This site on the ANTAR domain-containing protein from Nocardia mixes arginines and exposed aromatic rings with a strand rich in small polar residues. An antibody Fv had to accommodate charge, flat hydrophobic surface and backbone hydrogen bonding within one footprint. All structures and binding effects described here were computed, and would need experiments to confirm them.

Target sequence: MTIYANSRSMTSSVTVEWAWRAARSEPAWRLSWLPHHLTREQARAGMELAELLGRTDSVADNQEQARADALAGALGLTVQAALSVLHQRMYDRHPRD

Starting Fv: VH: QVQLQESGPGLVKPSETLSLTCSVSGGSVSGHDLTWIRQPPGKGLEWVGYINIDGDTYYNPSLKSRITISVAPSKNHFSLELTSMTAADTAVYYCARDSDEDDELSEYWGQGTLVTVSS VL: DIVMTQSPVSLPVTPGEPASISCNSSQSLQKSRRIALLDWYLQKPGQSPKLMIYLFSDRLFGVPDRFSGSGSGTDFTLKISRVEAEDVGVYYCMQQLHGTATFGPGTRVDIK

This is the structural model for those sequences.
């Protein structure tokens, strides 16, 4: 288990990206690498996608590619758009707030 | 208003299994994080574990092989089983649930129940 | 595992005076400049614990403004600007960085 989730946050042992509950009513969640409120399921998908794309430089097989496409689709993104955002955040190592 | 109440035996023999139930009224166990915490007499708080809204369980690593947390939605209960009890497990056991979506970010706790392990 | 420590173990206070409780973690709890995954609980005598401050500095509704949390990284402080008799009890910090919660050992605040 690499994603640790409760009613207030999601963290990971393999990525620095994280999610938190920012509002009382749905869509209540925020994800560290996207700017808008998300459902809990979308925040989870964003966490899984960040782990997957941070773990490999390229997708190893068709099942991993299909999973990446599905996770990105749940967020309204392509895998390439998600990679672009996550890659840019790796260059910015300093906290922004 | 949401209220939680722990129930179960107050006395357990060494090596036996503790079974505690948390009854929830004024709210639901479904769709919530459900937590067990304990406190040995005169000592600090120790979390035992929780089951989250997705059904994933998170257990205290020092206890994890002995812990089972489960939910009975039809009875509006959740439960703790702790196997192989020893004197070190003597404590007040609390159950807790996270807040409702429309409430403040607070938690609901039971009053606690003392469990004594005696030889 | 993340090890949590608190100091002092016991803190006798005179009403009206300030109090300061320290909490230290073996790993950074910081997620952003404004957010660390550290909470503060108070257990008053004979009561169940209550969450008072979450995300190191945010007071829950109804918690008096004389309570404030601060810190960063591995070092966090709970301050009470003017202690009142109702503030007696044991204060615990708690971390939830990786899904497993750990309480600090507690700081007992008593009136002298």
């Amino acid at each position: 288990m690499t994603i640790y989730a409760n009613s207030r946050s999601m963290t990971s042992s393999v990525t620095v990206e994280w999610a938190w509950r920012a509002a009382r009513s749905e869509p209540a969640w925020r994800l560290s690498w996207l700017p808008h409120h998300l459902t809990r399921e979308q925040a989870r998908a964003g966490m899984e996608l960040a782990e997957l794309l941070g773990r490999t430089d390229s997708v190893a097989d068709n099942q991993e590619q299909a999973r990446a496409d599905a996770l990105a689709g749940a967020l309204g993104l392509t895998v390439q758009a998600a990679l672009s955002v996550l890659h840019q955040r790796m260059y910015d190592r300093h906290p922004r707030d | 208003q949401v209220q939680l109440q722990e129930s179960g035996p107050g006395l357990v023999k060494p090596s036996e299994t503790l079974s505690l139930t948390c009854s929830v009224s004024g709210g639901s166990v479904s769709g919530h994080d459900l937590t067990w915490i304990r406190q040995p007499p005169g000592k600090g708080l120790e979390w035992v574990g929780y089951i989250n809204i997705d059904g994933d369980t998170y257990y205290n690593p020092s206890l994890k092989s002995r812990i089972t947390i489960s939910v009975a939605p039809s009875k509006n209960h959740f439960s703790l089983e702790l196997t192989s009890m020893t004197a070190a497990d003597t404590a007040v056991y609390y159950c807790a649930r996270d807040s409702d979506e429309d409430d403040e970010l607070s938690e609901y706790w039971g009053q606690g129940t003392l469990v004594t392990v005696s030889s | 595992d993340i090890v949590m420590t608190q100091s002092p173990v016991s803190l006798p206070v005179t009403p009206g005076e300030p109090a300061s409780i320290s909490c230290n973690s073996s790993q950074s709890l910081q997620k952003s400049r404004r957010i660390a995954l550290l909470d503060w609980y108070l257990q008053k005598p004979g009561q169940s614990p209550k969450l008072m401050i979450y995300l190191f500095s945010d007071r829950l509704f109804g918690v008096p403004d004389r309570f404030s949390g601060s810190g960063s990284g591995t070092d966090f402080t709970l301050k009470i600007s003017r202690v009142e008799a109702e503030d007696v009890g044991v204060y615990y910090c708690m971390q939830q960085l990786h899904g497993t919660a750990t309480f600090g050992p507690g700081t007992r605040v008593d009136i002298k």

Numbering runs sequentially along each chain rather than following an antibody scheme. Binder residues carry VH or VL, and unprefixed residues belong to the target. Each variant was compared with its parent, the best design up to that point.

The first variant combined VH E101D, VH D102Y and VL R33I. VH E101 lay near the like-charged E26, VH D102 grazed R24, and VL R33 had no stable contact. Against the target, it was predicted to perform on par with the parent, which was retained. VH D101 brushed R24, VH Y102 brushed R21 and VL I33 stayed clear, suggesting that these positions contributed little.

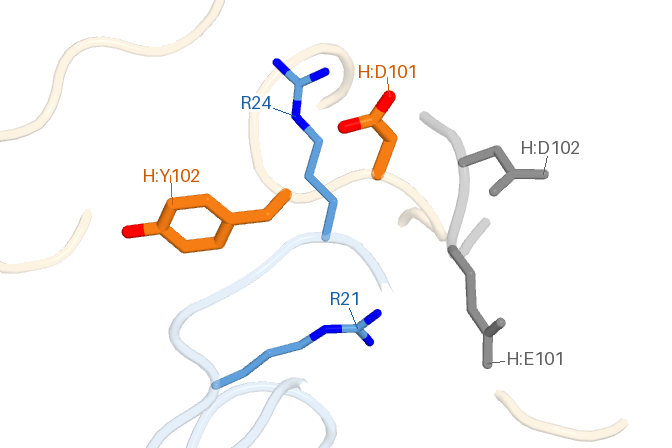
VH D102Y and E101D near R21 and R24, with the old binder laid onto the new pose, old side chains in gray, new ones in orange and target residues in blue. These views use one predicted model apiece and draw its polar contacts as dashes; the text counts only contacts that most of the models share.

VH N52Y came with VL L37P and VL G99Y. VH N52 hydrogen-bonded to the A5 backbone, while VL L37 lightly touched T11 and W18, and VL G99 grazed Y4 and T11. Predicted binding went down sharply, and the parent stayed. No reliable pose emerged, so crowding by the tyrosines and loop distortion by the proline were only possibilities.

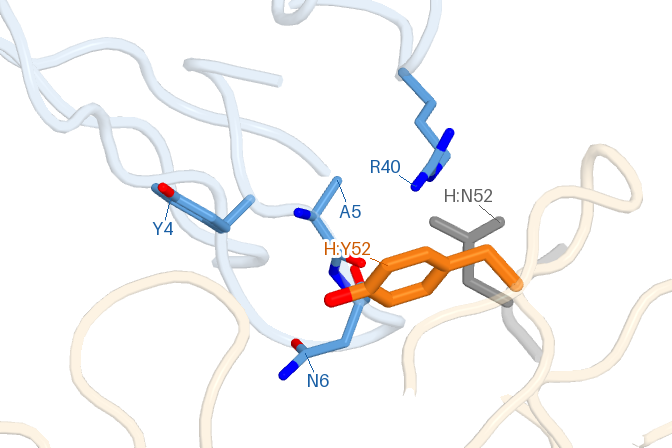
VH N52Y laid onto the parent's pose, beside Y4, A5, N6 and R40.

VH E101S and VL D39Q removed two acids, the first near E26 and the second salt-bridged to R8. Of parent and variant, neither was predicted to bind better, so the parent remained. VH S101 skimmed R21 and R24, VL Q39 had no lasting contact, and VL Q96 lost its bond to N6. A new bond from the VH L105 backbone to R8, or relief of the repulsion with E26, may have offset the losses.

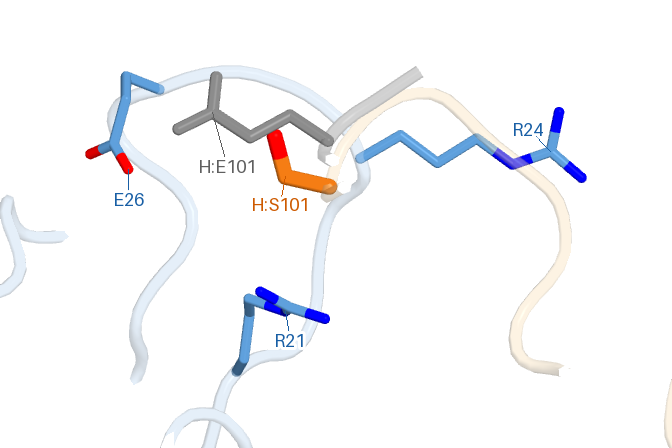
VH E101S with R21, R24 and E26.

VH N52D and VH Y58T altered two residues that hydrogen-bonded to the A5 backbone, with VH Y58 also resting on M1 and Y4. With these in the binder, predicted affinity fell, and both were dropped. The pose was too uncertain to read. Aspartate lacks the amide donor and threonine lacks the ring, so either could have loosened the hold on this strand.

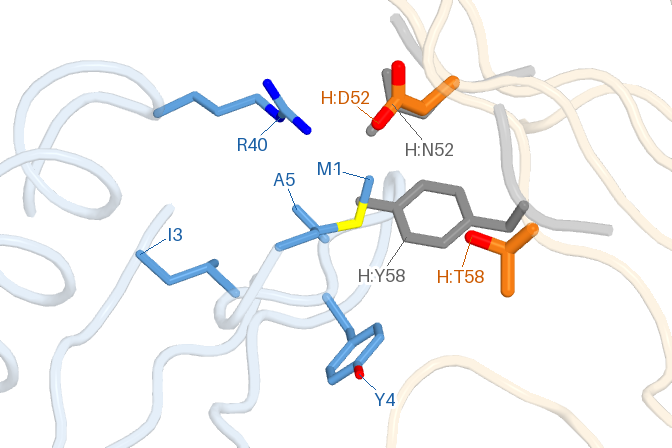
VH Y58T and N52D with M1, I3, Y4, A5 and R40.

VH E104L was joined by VL R34K and VL G99Y. VH E104 formed a salt bridge with R24, VL R34 had no stable contact, and VL G99 just reached Y4 and T11. Modelled binding was judged worse, and the parent was kept. Again no dependable pose emerged. Leucine could not have kept the salt bridge, but VL G99Y was also suspect, having now appeared in two variants with uncertain poses.

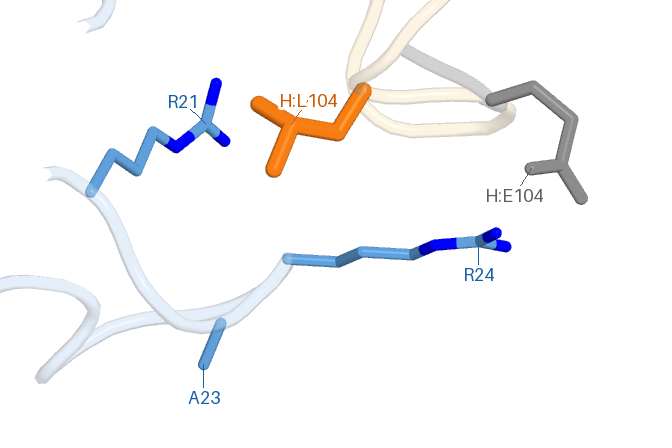
VH E104L laid onto the parent's pose, near R21, A23 and R24.

Next came VH Y58F, D100E and D103G. VH Y58 lay against M1 and Y4 and bonded to A5, VH D100 had no settled contact, and VH D103 grazed R24. With these applied, binding was expected to strengthen greatly, and this variant became the parent. VH F58 kept the packing without the hydrogen bond, VH E100 lay against R21, and the VH G103 backbone bonded to R21. VL Y41 and VL L51 engaged R8, and VL L55 met W20. Longer reach and greater flexibility may have let CDR-H3 settle on R21, though no substitution could be credited alone.

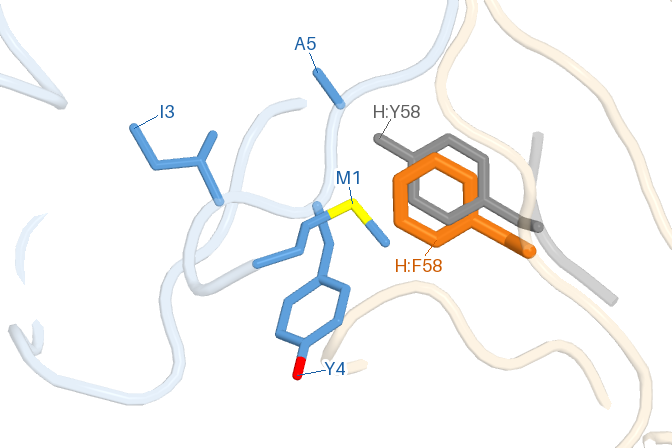
VH Y58F with M1, I3, Y4 and A5.

VH I53Q and VH E107Q replaced a residue packed against R40 and one salt-bridged to R8. Against the target, the variant was predicted to outperform the parent, and both substitutions were carried forward. VH Q53 still rested on R40, while VH Q107 scarcely reached R8. VH D98 gained a salt bridge to R8 and VH E100 gained one to R21. The charge pairing seemed to have been usefully redistributed, and glutamine may also have suited the polar surroundings of R40.

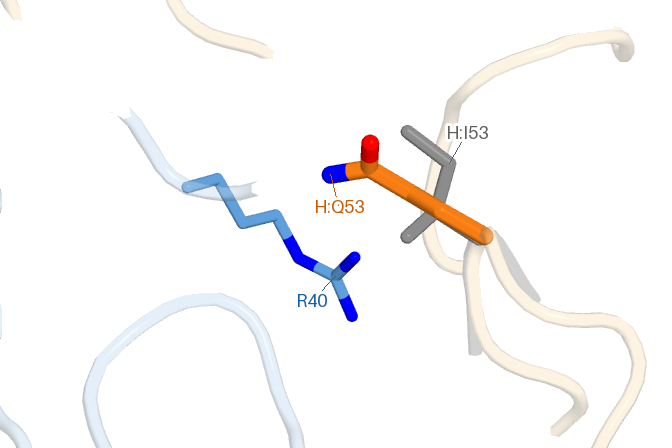
VH I53Q beside R40.

VL Y54R changed only a framework tyrosine that lay against R8 and R21. Predicted binding dropped steeply, so the tyrosine stayed. VL R54 still touched R8 but put like charges together, and both the VH D98 bridge to R8 and the VH G103 bond to R21 disappeared. An aromatic ring can stack against arginines, and trading it for another cation probably unsettled both.

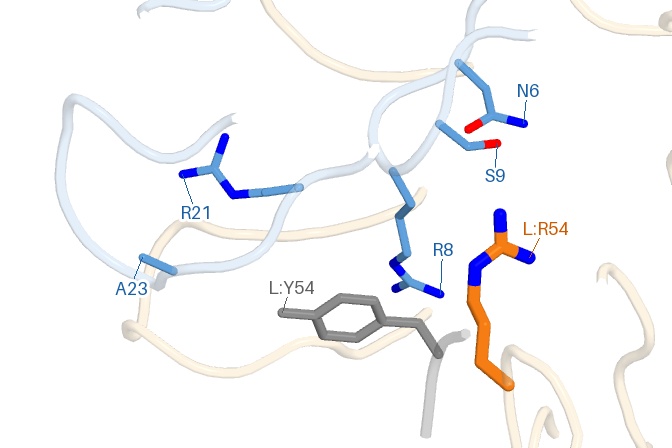
VL Y54R with N6, R8, S9, R21 and A23.

VH G103Y was paired with VL L97H. The VH G103 backbone bonded to R21, whereas VL L97 had no stable contact. Of the two designs, the parent was by far the better predicted binder and was retained. VH Y103 lay against E26 without the R21 bond, VL H97 stayed clear, and VL Q96 lost its bond to R8. A bulky side chain may have prevented the loop shape that glycine allowed.

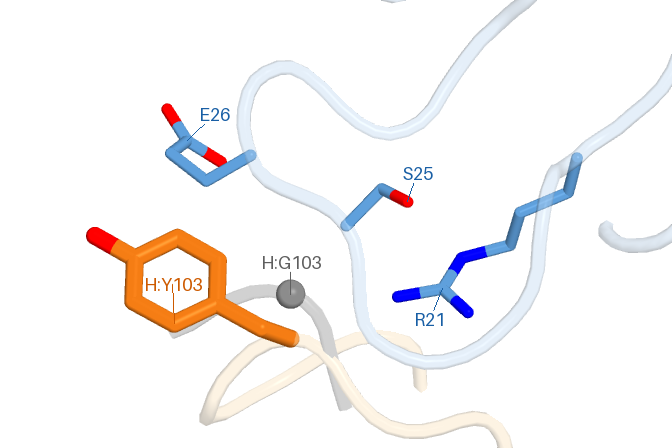
VH G103Y with R21, S25 and E26.

VL L37Y and VL H98I changed two light contacts, VL L37 with S9, T11 and W18, and VL H98 with Y4. With both in place, computed affinity fell heavily, and neither was kept. VL Y37 packed against S9 and W18, and VL I98 against Y4, but VH D98 lost its hold on S7 and VL Y54 left R8. Tighter local packing may have displaced the binder from more valuable contacts.

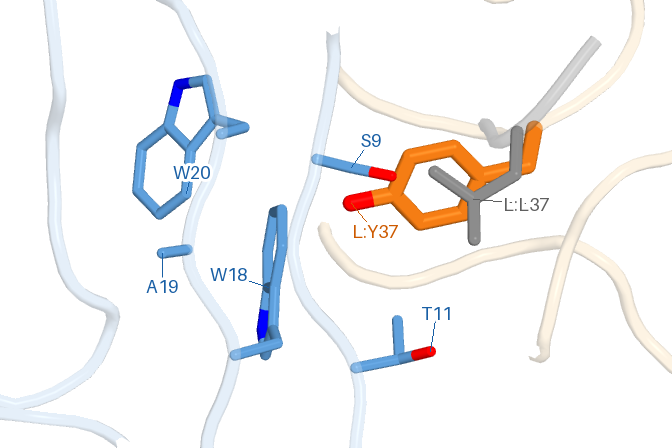
VL L37Y with S9, T11, W18, A19 and W20.

VH D33Y came with VL K31R. VH D33 touched N6 and bonded to the S7 backbone, and VL K31 lay on W18. Predicted binding was judged worse, leaving the parent in place. VH Y33 bonded to R40 and the N6 backbone, while VL R31 kept W18 and added a bond to the V16 backbone. These contacts did not readily explain the decline, although an acid and its S7 backbone bond had gone.

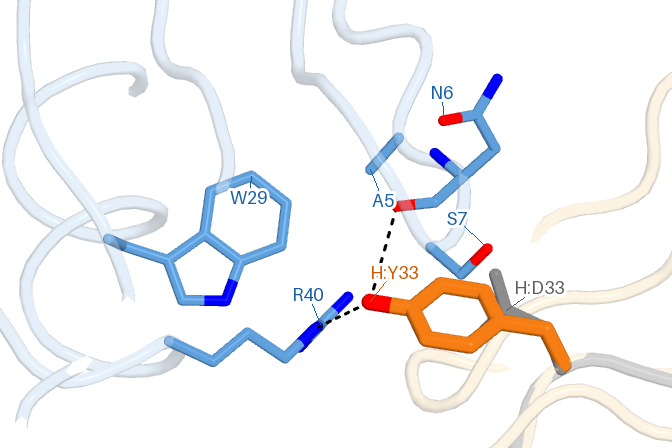
VH D33Y with A5, N6, S7, W29 and R40.

VH D102K and VL Y54D replaced an acid near E26 and the ring lying against R8 and R21. With these applied, binding was expected to weaken, and the parent stood. VH K102 only brushed R24. VL D54 formed a salt bridge with R8, but R21 lost its links to VH E100 and VH G103. Taken with VL Y54R, this suggested that neither charge could replace a tyrosine spanning both arginines.

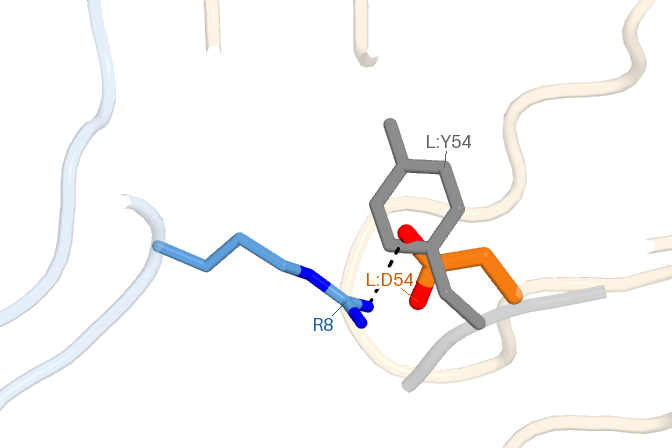
VL Y54D beside R8, with the old binder laid onto the new pose.

VH Y50P, VH D98R and VL Y54F were tried together. VH Y50 bonded to the A5 backbone and touched N6, VH D98 engaged S7 and R8, and VL Y54 lay against R8 and R21. Against the target, the variant was predicted to perform far worse, and it was discarded. VH P50 had no stable contact, VH R98 sat near the like-charged R8, and VL F54 scarcely touched R8. Charge reversal was a plausible cause, but all three positions lost interactions.

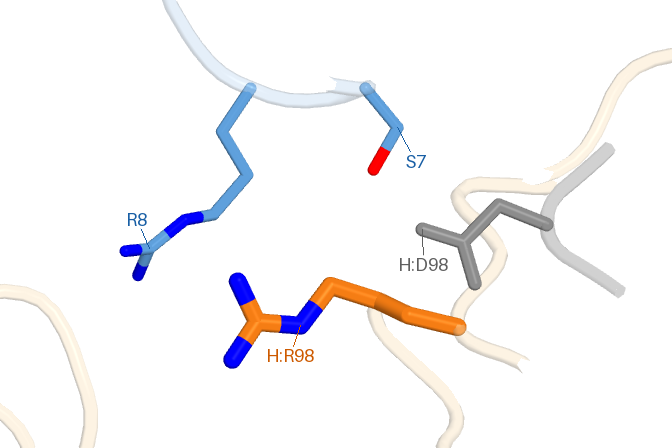
VH D98R with S7 and R8.

VH Y50F alone removed the hydroxyl from a ring that bonded to the A5 backbone and packed against N6. Predicted binding went up, and this variant became the parent. VH F50 kept N6, while VL L37 packed against S9, VL Q96 against N6, and the VL R59 backbone bonded to R24. The hydroxyl's bond may not have repaid the cost of shedding water, or may have held the chains in a less favorable fit.

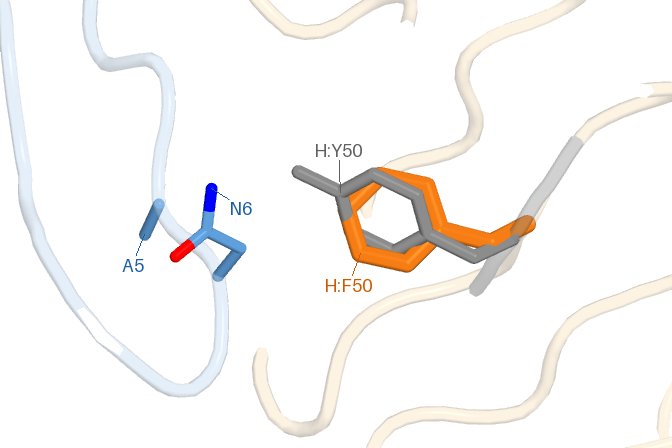
VH Y50F with A5 and N6.

VH G103T was combined with VL K31L and VL G99K. The VH G103 backbone bonded to R21, VL K31 lay on W18, and VL G99 grazed Y4. Between parent and variant, the prediction strongly favored the parent, which stayed. VL L31 kept W18 and VL K99 packed against Y4, but VH T103 had no stable contact, and VH D98 lost its bonds to S7 and R8. Branched threonine may have distorted CDR-H3, though the VL changes could have contributed.

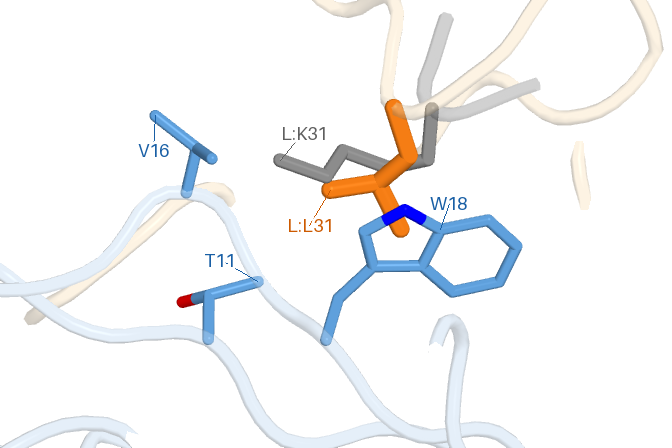
VL K31L with T11, V16 and W18.

The reversion VH F50Y came with VH D98N and VH L105V. VH F50 touched N6, VH D98 held S7 and R8, and VH L105 lay against R8 and R21. With these in the binder, predicted affinity fell sharply, and none was adopted. VH Y50 regained its A5 bond, VH N98 only skimmed S7, and VH V105 kept R8 but lost R21. The restored hydroxyl probably cost something, compounded by the missing charge and shorter reach.

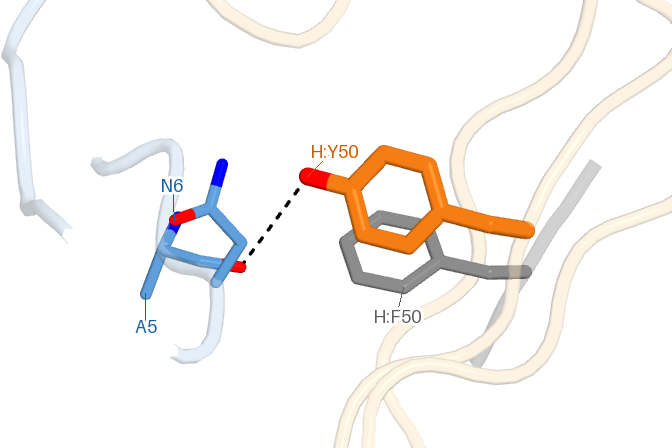
VH F50Y with A5 and N6.

Two reversions, VH F58Y and VH G103D, accompanied VL K31L. VH F58 rested on M1 and Y4, the VH G103 backbone bonded to R21, and VL K31 touched W18. Modelled binding was judged far worse, and the parent was kept. VH Y58 bonded to the I3 and A5 backbones, VH D103 formed a salt bridge with R24, and VL L31 packed against T11 and W18. These gains apparently could not offset losing the R21 backbone bond, the VH E100 packing on R21 and the VH D98 bridge to R8.

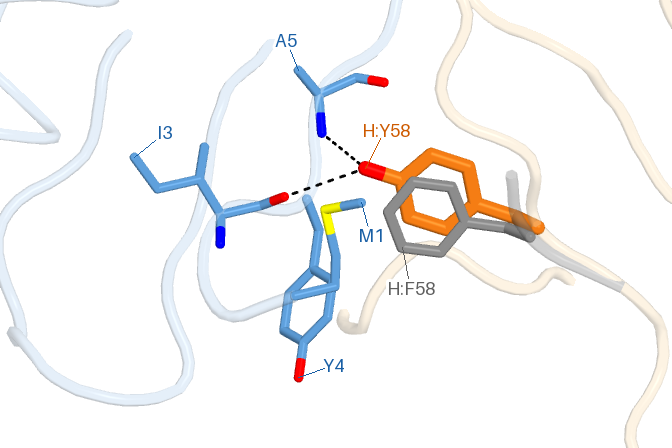
VH F58Y with M1, I3, Y4 and A5.

The best design overall carried VH Y50F, I53Q, Y58F, D100E, D103G and E107Q, with VL unchanged. It was predicted to bind far better than the starting Fv, with a confidently modelled interface.

Final Fv: VH: QVQLQESGPGLVKPSETLSLTCSVSGGSVSGHDLTWIRQPPGKGLEWVGFINQDGDTFYNPSLKSRITISVAPSKNHFSLELTSMTAADTAVYYCARDSEEDGELSQYWGQGTLVTVSS VL: DIVMTQSPVSLPVTPGEPASISCNSSQSLQKSRRIALLDWYLQKPGQSPKLMIYLFSDRLFGVPDRFSGSGSGTDFTLKISRVEAEDVGVYYCMQQLHGTATFGPGTRVDIK

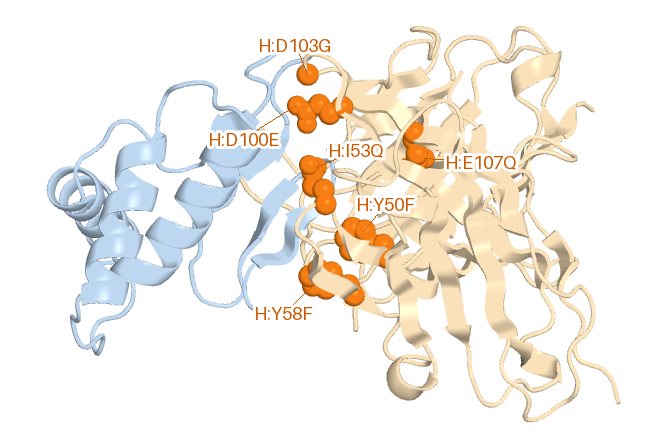
The final complex, with the target in pale blue, the binder in pale orange and side chains that differ from the start as orange spheres.

The predictions favored a binder that held R8 and R21 together, using acids at VH 98 and VH 100, tyrosine at VL 54, leucine at VH 105 and glycine at VH 103. Every replacement of that glycine lost its R21 bond and accompanied a large predicted decline, although none was tested alone. Along the target's first residues, they favored phenylalanine at VH 50 against N6 and at VH 58 against M1 and Y4, with only the former isolated. VH N52, VH D33 and VL Q96 supplied hydrogen bonds to A5, S7 and N6, respectively.

Around this core, the preferred design paired VH D54 with R40 and R44, VH D56 with R44 and VH E104 with R24, placed VH Q53 against R40, and covered W18 and W20 with VL K31, I35, L37 and L55. VH 101 and VL 39 appeared tolerant, at least in the starting design. The predictions argued against cations beside R8, charge at VL 54 and, less certainly, bulk at VL 99. Extra hydrogen bonds, salt bridges or packing were not rewarded when the hold on R8 or R21 loosened with them.